Side-chain recognition between a minibinder and a clan AA aspartic protease

The target, a clan AA aspartic protease from Planctomycetota (possibly a single domain of it): MNGIVDDQLRALISVSISASNQGVRTELPVWIDTAFNGGLVIPHKHIEALGLIKESTAEAILADGNLVELETYRCVFDWFEQTFETQIVANDGEFALLGTMLLAEHRLSVDYLTRTVEVE

The starting binder, 93 residues long: NRSGNVSEEEKRALELYRERIQAALDIYKNGDEEGREEIIELASEASDFLRDHGILFYLIEIPDYMVSSAKNGNISMIEFLIRTFARAIAALQ

Predicted structure:
Amino acid sequence: MNGIVDDQLRALISVSISASNQGVRTELPVWIDTAFNGGLVIPHKHIEALGLIKESTAEAILADGNLVELETYRCVFDWFEQTFETQIVANDGEFALLGTMLLAEHRLSVDYLTRTVEVE
Amino acid sequence: NRSGNVSEEEKRALELYRERIQAALDIYKNGDEEGREEIIELASEASDFLRDHGILFYLIEIPDYMVSSAKNGNISMIEFLIRTFARAIAALQ
């Protein structure tokens, strides 16, 4: 799987995402974040556009130590030759985040000279 | 996660799910497809448990990934997810 390093030096790849197993897949750019230990987080604007359905509420501790309740959404995505169905949390950033849980069985190569990303 | 409010009973229930999922994986690794189906059922139940109790998002997504990985037949991912689940349970207060 191939991607690019953008002008702001973010390692980006595309992931196919849907609201359901049978639904139309939409390609979404994701920012690979090796400091994020989860799987996938999707911006609110994309949750609405993709029609993802709220599933539950979970608690999280923010960087300032405050406890908050966060809504979760059911999401289906293709990752290599596998389909995953899981709950995700929204963020307010420009990009979805892809974390180490999805990188665990893969090799990540980021080349800042050639501006290329490879996940194999 | 309600890290200050997770009860000992809730933590024990999650650890029991982890243990039963590991046992089901051992059955599957021995070539019995019933083990794979049992992983799907137990991980689905664990996901429901976490949702019903409002437990931490990072922990809540782990059983969902177990279900998908079992459906895909990805044993090494299930093994990783079981270890990750154990660490997440141990971090609950």

The site took in the target's strands around E59 and F84, a loop at G38 and G39, and the stretch from M101 to E105. The binder met it mainly through its third and fourth helices. All structures and binding effects described here were computational predictions, not measurements. Each mutant was made from the working design, the best so far, and compared with it; its substitutions were discarded unless stated otherwise.

1. The substitution was I to G at position 55, a binder loop residue that only grazed target A58. The predicted effect was positive, and this became the working design. Binder L56 now packed against target E59 and I61, and binder F57 against target A58, although a salt bridge from binder D64 to target R74 was among the contacts lost. Glycine's flexibility probably let the loop settle against the strand.

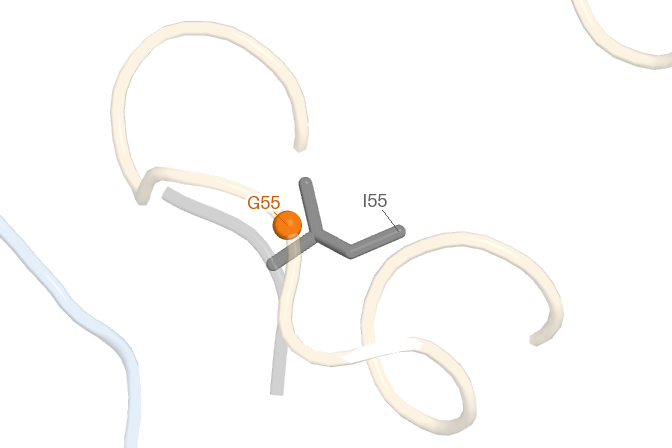
I to G at position 55, with the old side chain gray and the new orange; target residues, blue in close-ups, were too distant to draw. Here and below, any dashes link polar atoms that lie close in one sampled model; the text goes by what most predictions agree on, which may be fewer bonds.

2. This mutant combined H to R at position 53, L to D at 56 and M to Y at 77. H53 had no steady contact, L56 touched target E59 and I61, and M77 touched target M101 and E105. The predicted effect was positive, so all three were kept. R53 stayed unengaged and D56 barely reached E59, while Y77 packed on target F84 and hydrogen-bonded to the M101 backbone. Tyrosine was a plausible contributor, though not isolated here.

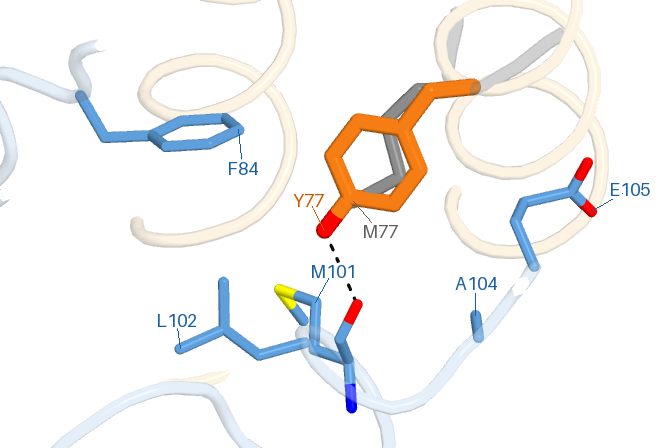
M to Y at position 77, near target F84, M101 and E105.

3. Y to P at position 77 replaced the helix 4 residue linking target F84 and M101. A strongly negative effect was predicted, and no reliable binding arrangement emerged. Proline could presumably supply neither contact and may have strained the helix.

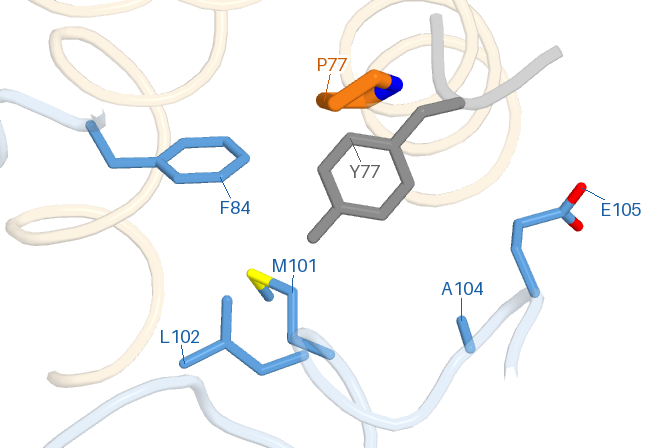
Y to P at position 77, overlaid on the earlier pose beside target F84 and M101.

4. The substitutions were D to S at position 64, Y to F at 65 and S to K at 76. D64 had touched target T86 and hydrogen-bonded to the Q87 backbone; Y65 lay among target F77, F84, T86, M101 and L102; S76 hydrogen-bonded to target E105. Together they had a negative predicted effect. F65 kept its packing and K76 formed a salt bridge with E105, but S64 hardly reached the strand. The lost backbone bond was one possible cause.

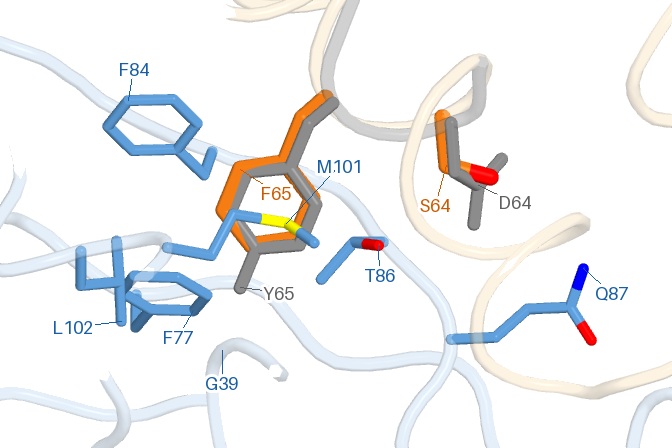
Y to F at position 65 and D to S at 64, near target F84, T86, Q87 and M101.

5. S to A at position 3 altered an N-terminal residue that brushed target I61 and L67. The predicted effect was essentially neutral, and the working design stood. A3 made no steady contact, so little seemed to have been at stake.

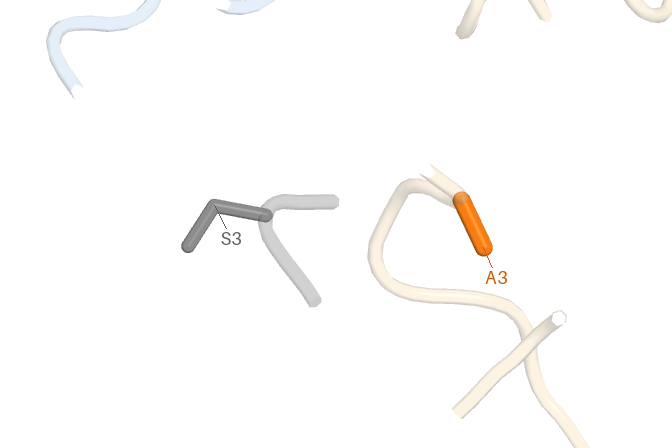
S to A at position 3, with the old binder overlaid on the new pose and no target residue close enough to draw.

6. Helix 3 received F to L at position 57, S to A at 68 and N to S at 72. F57 had covered target A58, T72, Q87, I88 and V89, while S68 and N72 hydrogen-bonded to the backbones of target E85 and T83. The prediction was strongly negative. Both bonds vanished, and L57 packed only on A58 and V89, with a backbone bond to target E59. Smaller side chains probably loosened the grip along the strands.

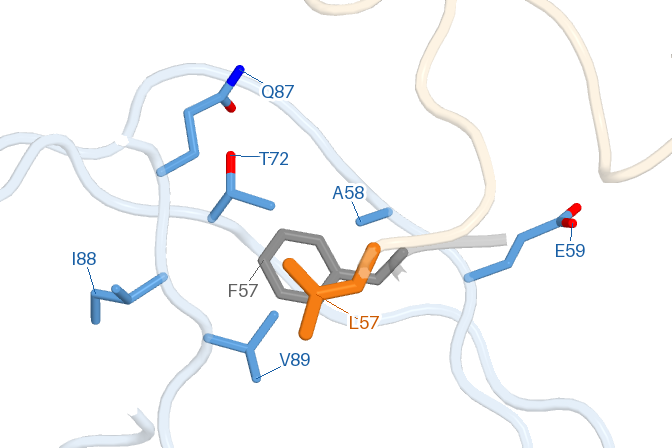
F to L at position 57, near target A58, T72, I88 and V89.

7. This mutant carried F to D at position 57, E to D at 61 and F to Y at 80. Besides F57's broad patch, the original contacts included E61's packing on target G38 and M101, its hydrogen bond to the G39 backbone, and F80's packing on target M101 and A104. The predicted effect was severely negative, with no dependable model of the complex. Charge in a largely nonpolar patch and shorter reach at 61 were both plausible causes.

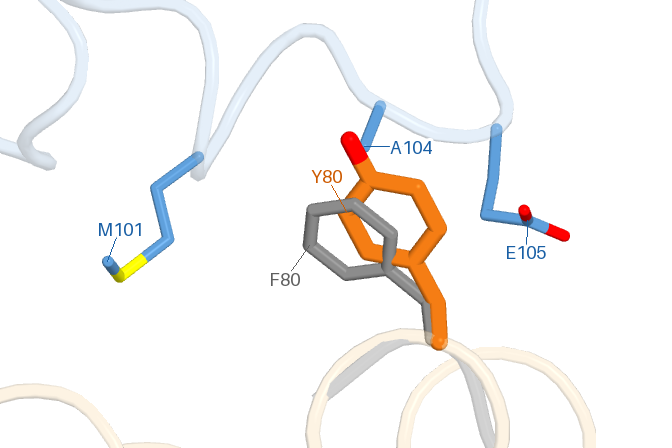
F to Y at position 80, overlaid on the earlier pose near target M101, A104 and E105.

8. F to T at position 57 was paired with D to L at 64, replacing the ring over target A58 and V89 and the hydrogen-bond partner of the Q87 backbone. Their predicted effect was negative. T57, like leucine before it, no longer packed on target T72, Q87 or I88. L64 rested on target T86 and Q87 without the bond. Either loss could have mattered.

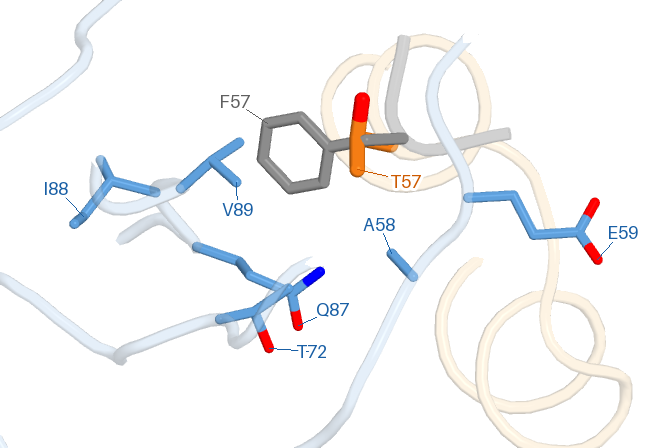
F to T at position 57, near target A58, T72, I88 and V89.

9. Y to F at position 77 removed only the hydroxyl from the residue touching target F84 and M101. The predicted effect was large and negative. The binder shifted, F77 packed on M101 alone, and binder Y58 lost target N37, G38 and M101. The hydroxyl's bond to the target backbone had apparently helped fix the binder's orientation.

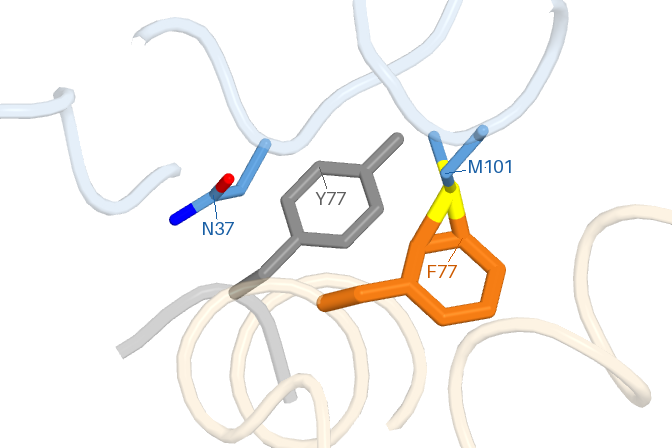
Y to F at position 77 near target N37 and M101, with the old binder overlaid on the new pose.

10. N to S at position 1 accompanied S to A at 3; both original residues had grazed target L67. A positive effect was predicted, and the pair entered the working design. S1 hydrogen-bonded to target E59, and A3 packed against it and added a bond through its own backbone. Since A3 alone had been neutral, the gain probably came from S1 or from the combination.

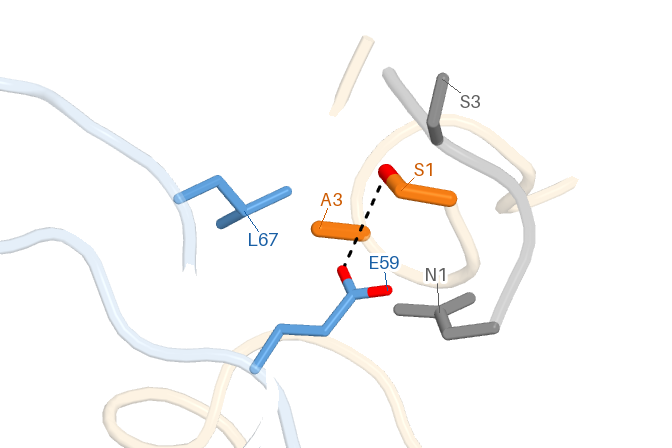
N to S at position 1 and S to A at 3 near target E59 and L67, with the old binder overlaid on the new pose.

11. E to M at position 61 and Y to F at 65 replaced the partner of the target G39 backbone and the ring spanning target F77, F84, T86, M101 and L102. The predicted effect was sharply negative. M61 packed on target G38 and M101 but lost the hydrogen bond, while F65 lost F77 and F84. As phenylalanine had kept those contacts in mutant 4, the change at 61 may have unsettled it.

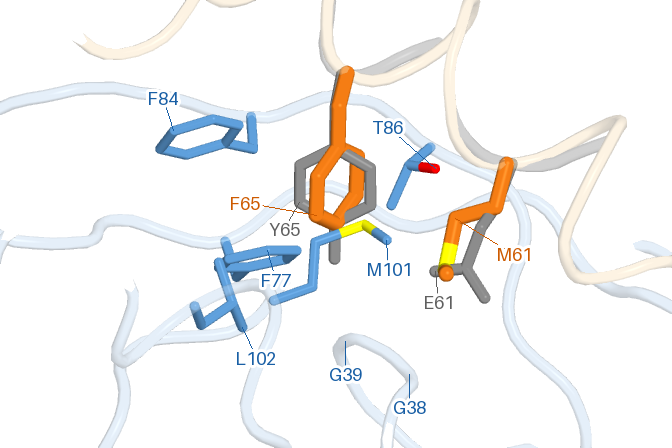
Y to F at position 65 and E to M at 61, near target G39, F84 and M101.

12. The substitutions were S to A at position 1, D to N at 56 and E to Y at 61. S1 had hydrogen-bonded to target E59, D56 had grazed it, and E61 had bonded to the target G39 backbone. This combination was predicted to be strongly negative. Both bonds disappeared, N56 stayed marginal, and Y61 only brushed target T86 and Q87. Binder A3 also lost its bond to E59, suggesting that several anchors had loosened together.

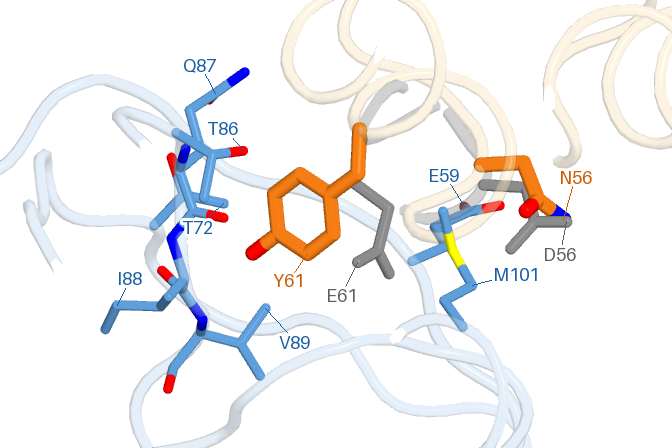
E to Y at position 61 and D to N at 56, near target E59, T86 and Q87.

13. Y to L at position 65 exchanged the ring lying among target F77, F84, T86, M101 and L102 for a branched chain. Its predicted effect was strongly negative. L65 retained only T86, and the binder shifted, losing the salt bridge from its R51 to target E55. Hydrophobicity alone was evidently insufficient; leucine probably lacked the reach and flat face to span this pocket.

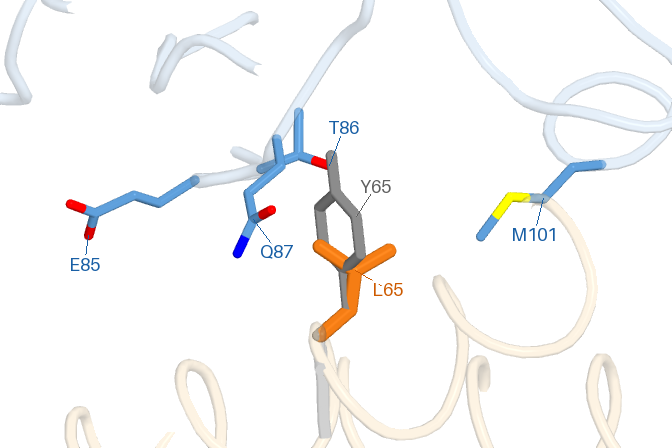
Y to L at position 65 near target T86 and M101, with the old binder overlaid on the new pose.

14. F to N at position 80 replaced a helix 4 ring resting on target A104. Here the predicted effect was negative. N80 lay against target E105 instead, and the small polar amide probably covered the nonpolar surface less well.

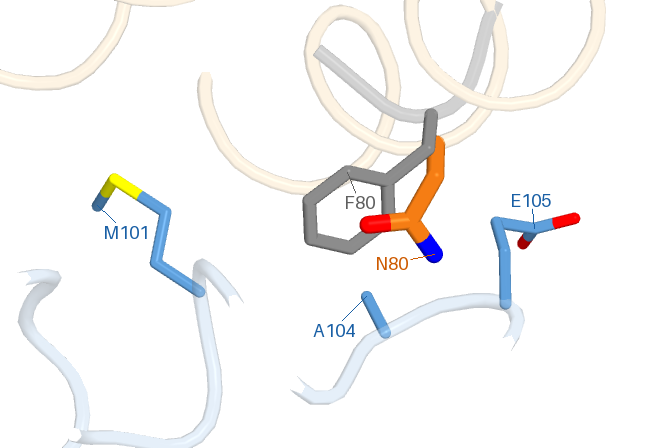
F to N at position 80, near target M101, A104 and E105.

15. R to H at position 51 came with Y to N at 65. R51 had formed a salt bridge with target E55 and touched S56, while Y65 filled the pocket between target F84 and M101. The predicted effect was heavily negative. The binder moved, H51 had no steady partner, and N65 engaged only target T86, despite gaining a hydrogen bond there. The vacated pocket could have been cause enough, as with leucine.

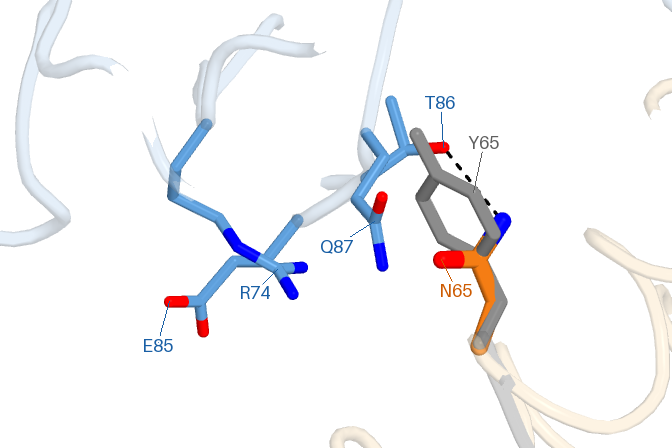
Y to N at position 65 near target E85, T86 and Q87, with the old binder overlaid on the new pose.

16. This mutant joined Y to I at position 65, N to G at 74 and F to Y at 80. Y65 had occupied its pocket, binder N74 had hydrogen-bonded to target Q82, and F80 had touched target A104. A large negative effect was predicted. I65 reached only target F84 and M101, G74 lost contact, and Y80 kept A104. The first two changes seemed the likelier causes.

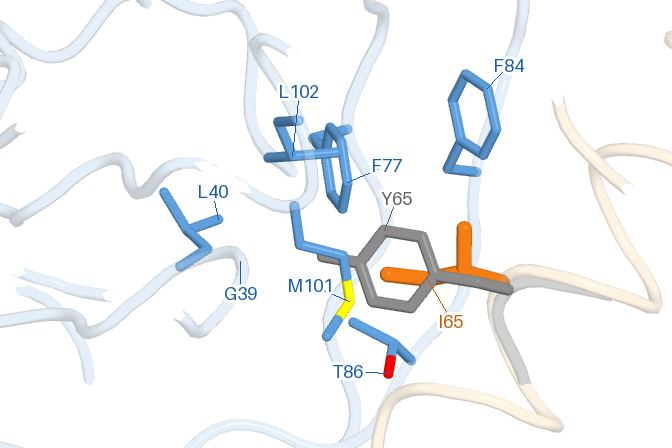
Y to I at position 65, near target F77, F84, T86 and M101.

17. Y to R at position 77 replaced the ring that packed on target F84 and bonded to the M101 backbone. The predicted effect was negative. R77 kept both contacts and added hydrogen bonds to target H106 and the L102 and A104 backbones, while binder R51 and D64 lost some packing. Retaining a donor may explain why it fared better than phenylalanine or proline, but the contacts did not clearly explain its deficit against tyrosine.

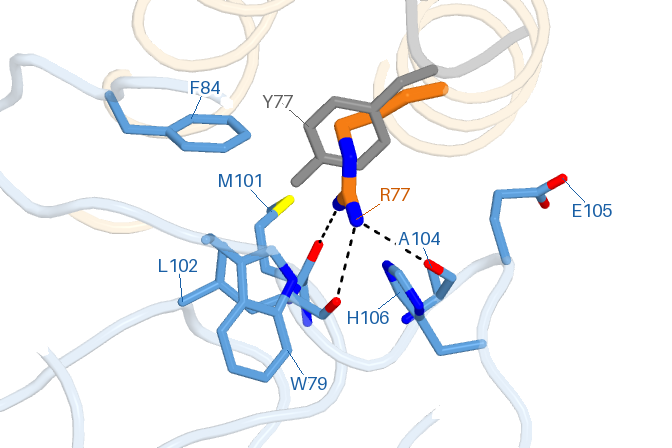
Y to R at position 77, near target F84, M101, L102, A104 and H106.

The best design was mutant 10, predicted to be far better than the start, with a confidently modelled interface. It carried S1, A3, R53, G55, D56 and Y77.

Its sequence: SRAGNVSEEEKRALELYRERIQAALDIYKNGDEEGREEIIELASEASDFLRDRGGDFYLIEIPDYMVSSAKNGNISYIEFLIRTFARAIAALQ

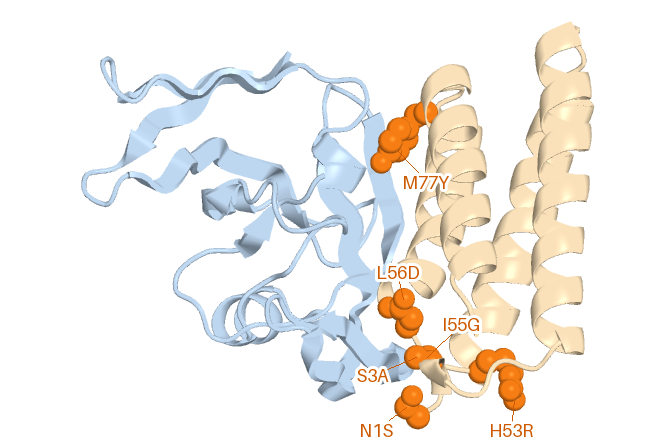
The final complex, with the target pale blue, the binder pale orange and side chains that differ from the start shown as orange spheres.

The predictions favored aromatic packing combined with hydrogen bonds to the target's backbone. Single substitutions gave the clearest evidence: binder position 65 preferred tyrosine's large ring between target F84 and M101, position 77 needed both ring and hydroxyl, and position 80 preferred phenylalanine to a small amide beside target A104. Flexible glycine suited position 55. Serine at 1, together with alanine at 3, engaged target E59.

Evidence from combined substitutions was less certain, but favored a broad nonpolar ring at binder position 57, glutamate at 61 reaching target G39, and hydrogen-bonding side chains at 64, 68 and 72 along the target strand from T83 to Q87. The changes to avoid, by these predictions, were shrinking the aromatic anchors, putting proline at 77, and giving up bonds to the target's backbone for nonpolar contact alone.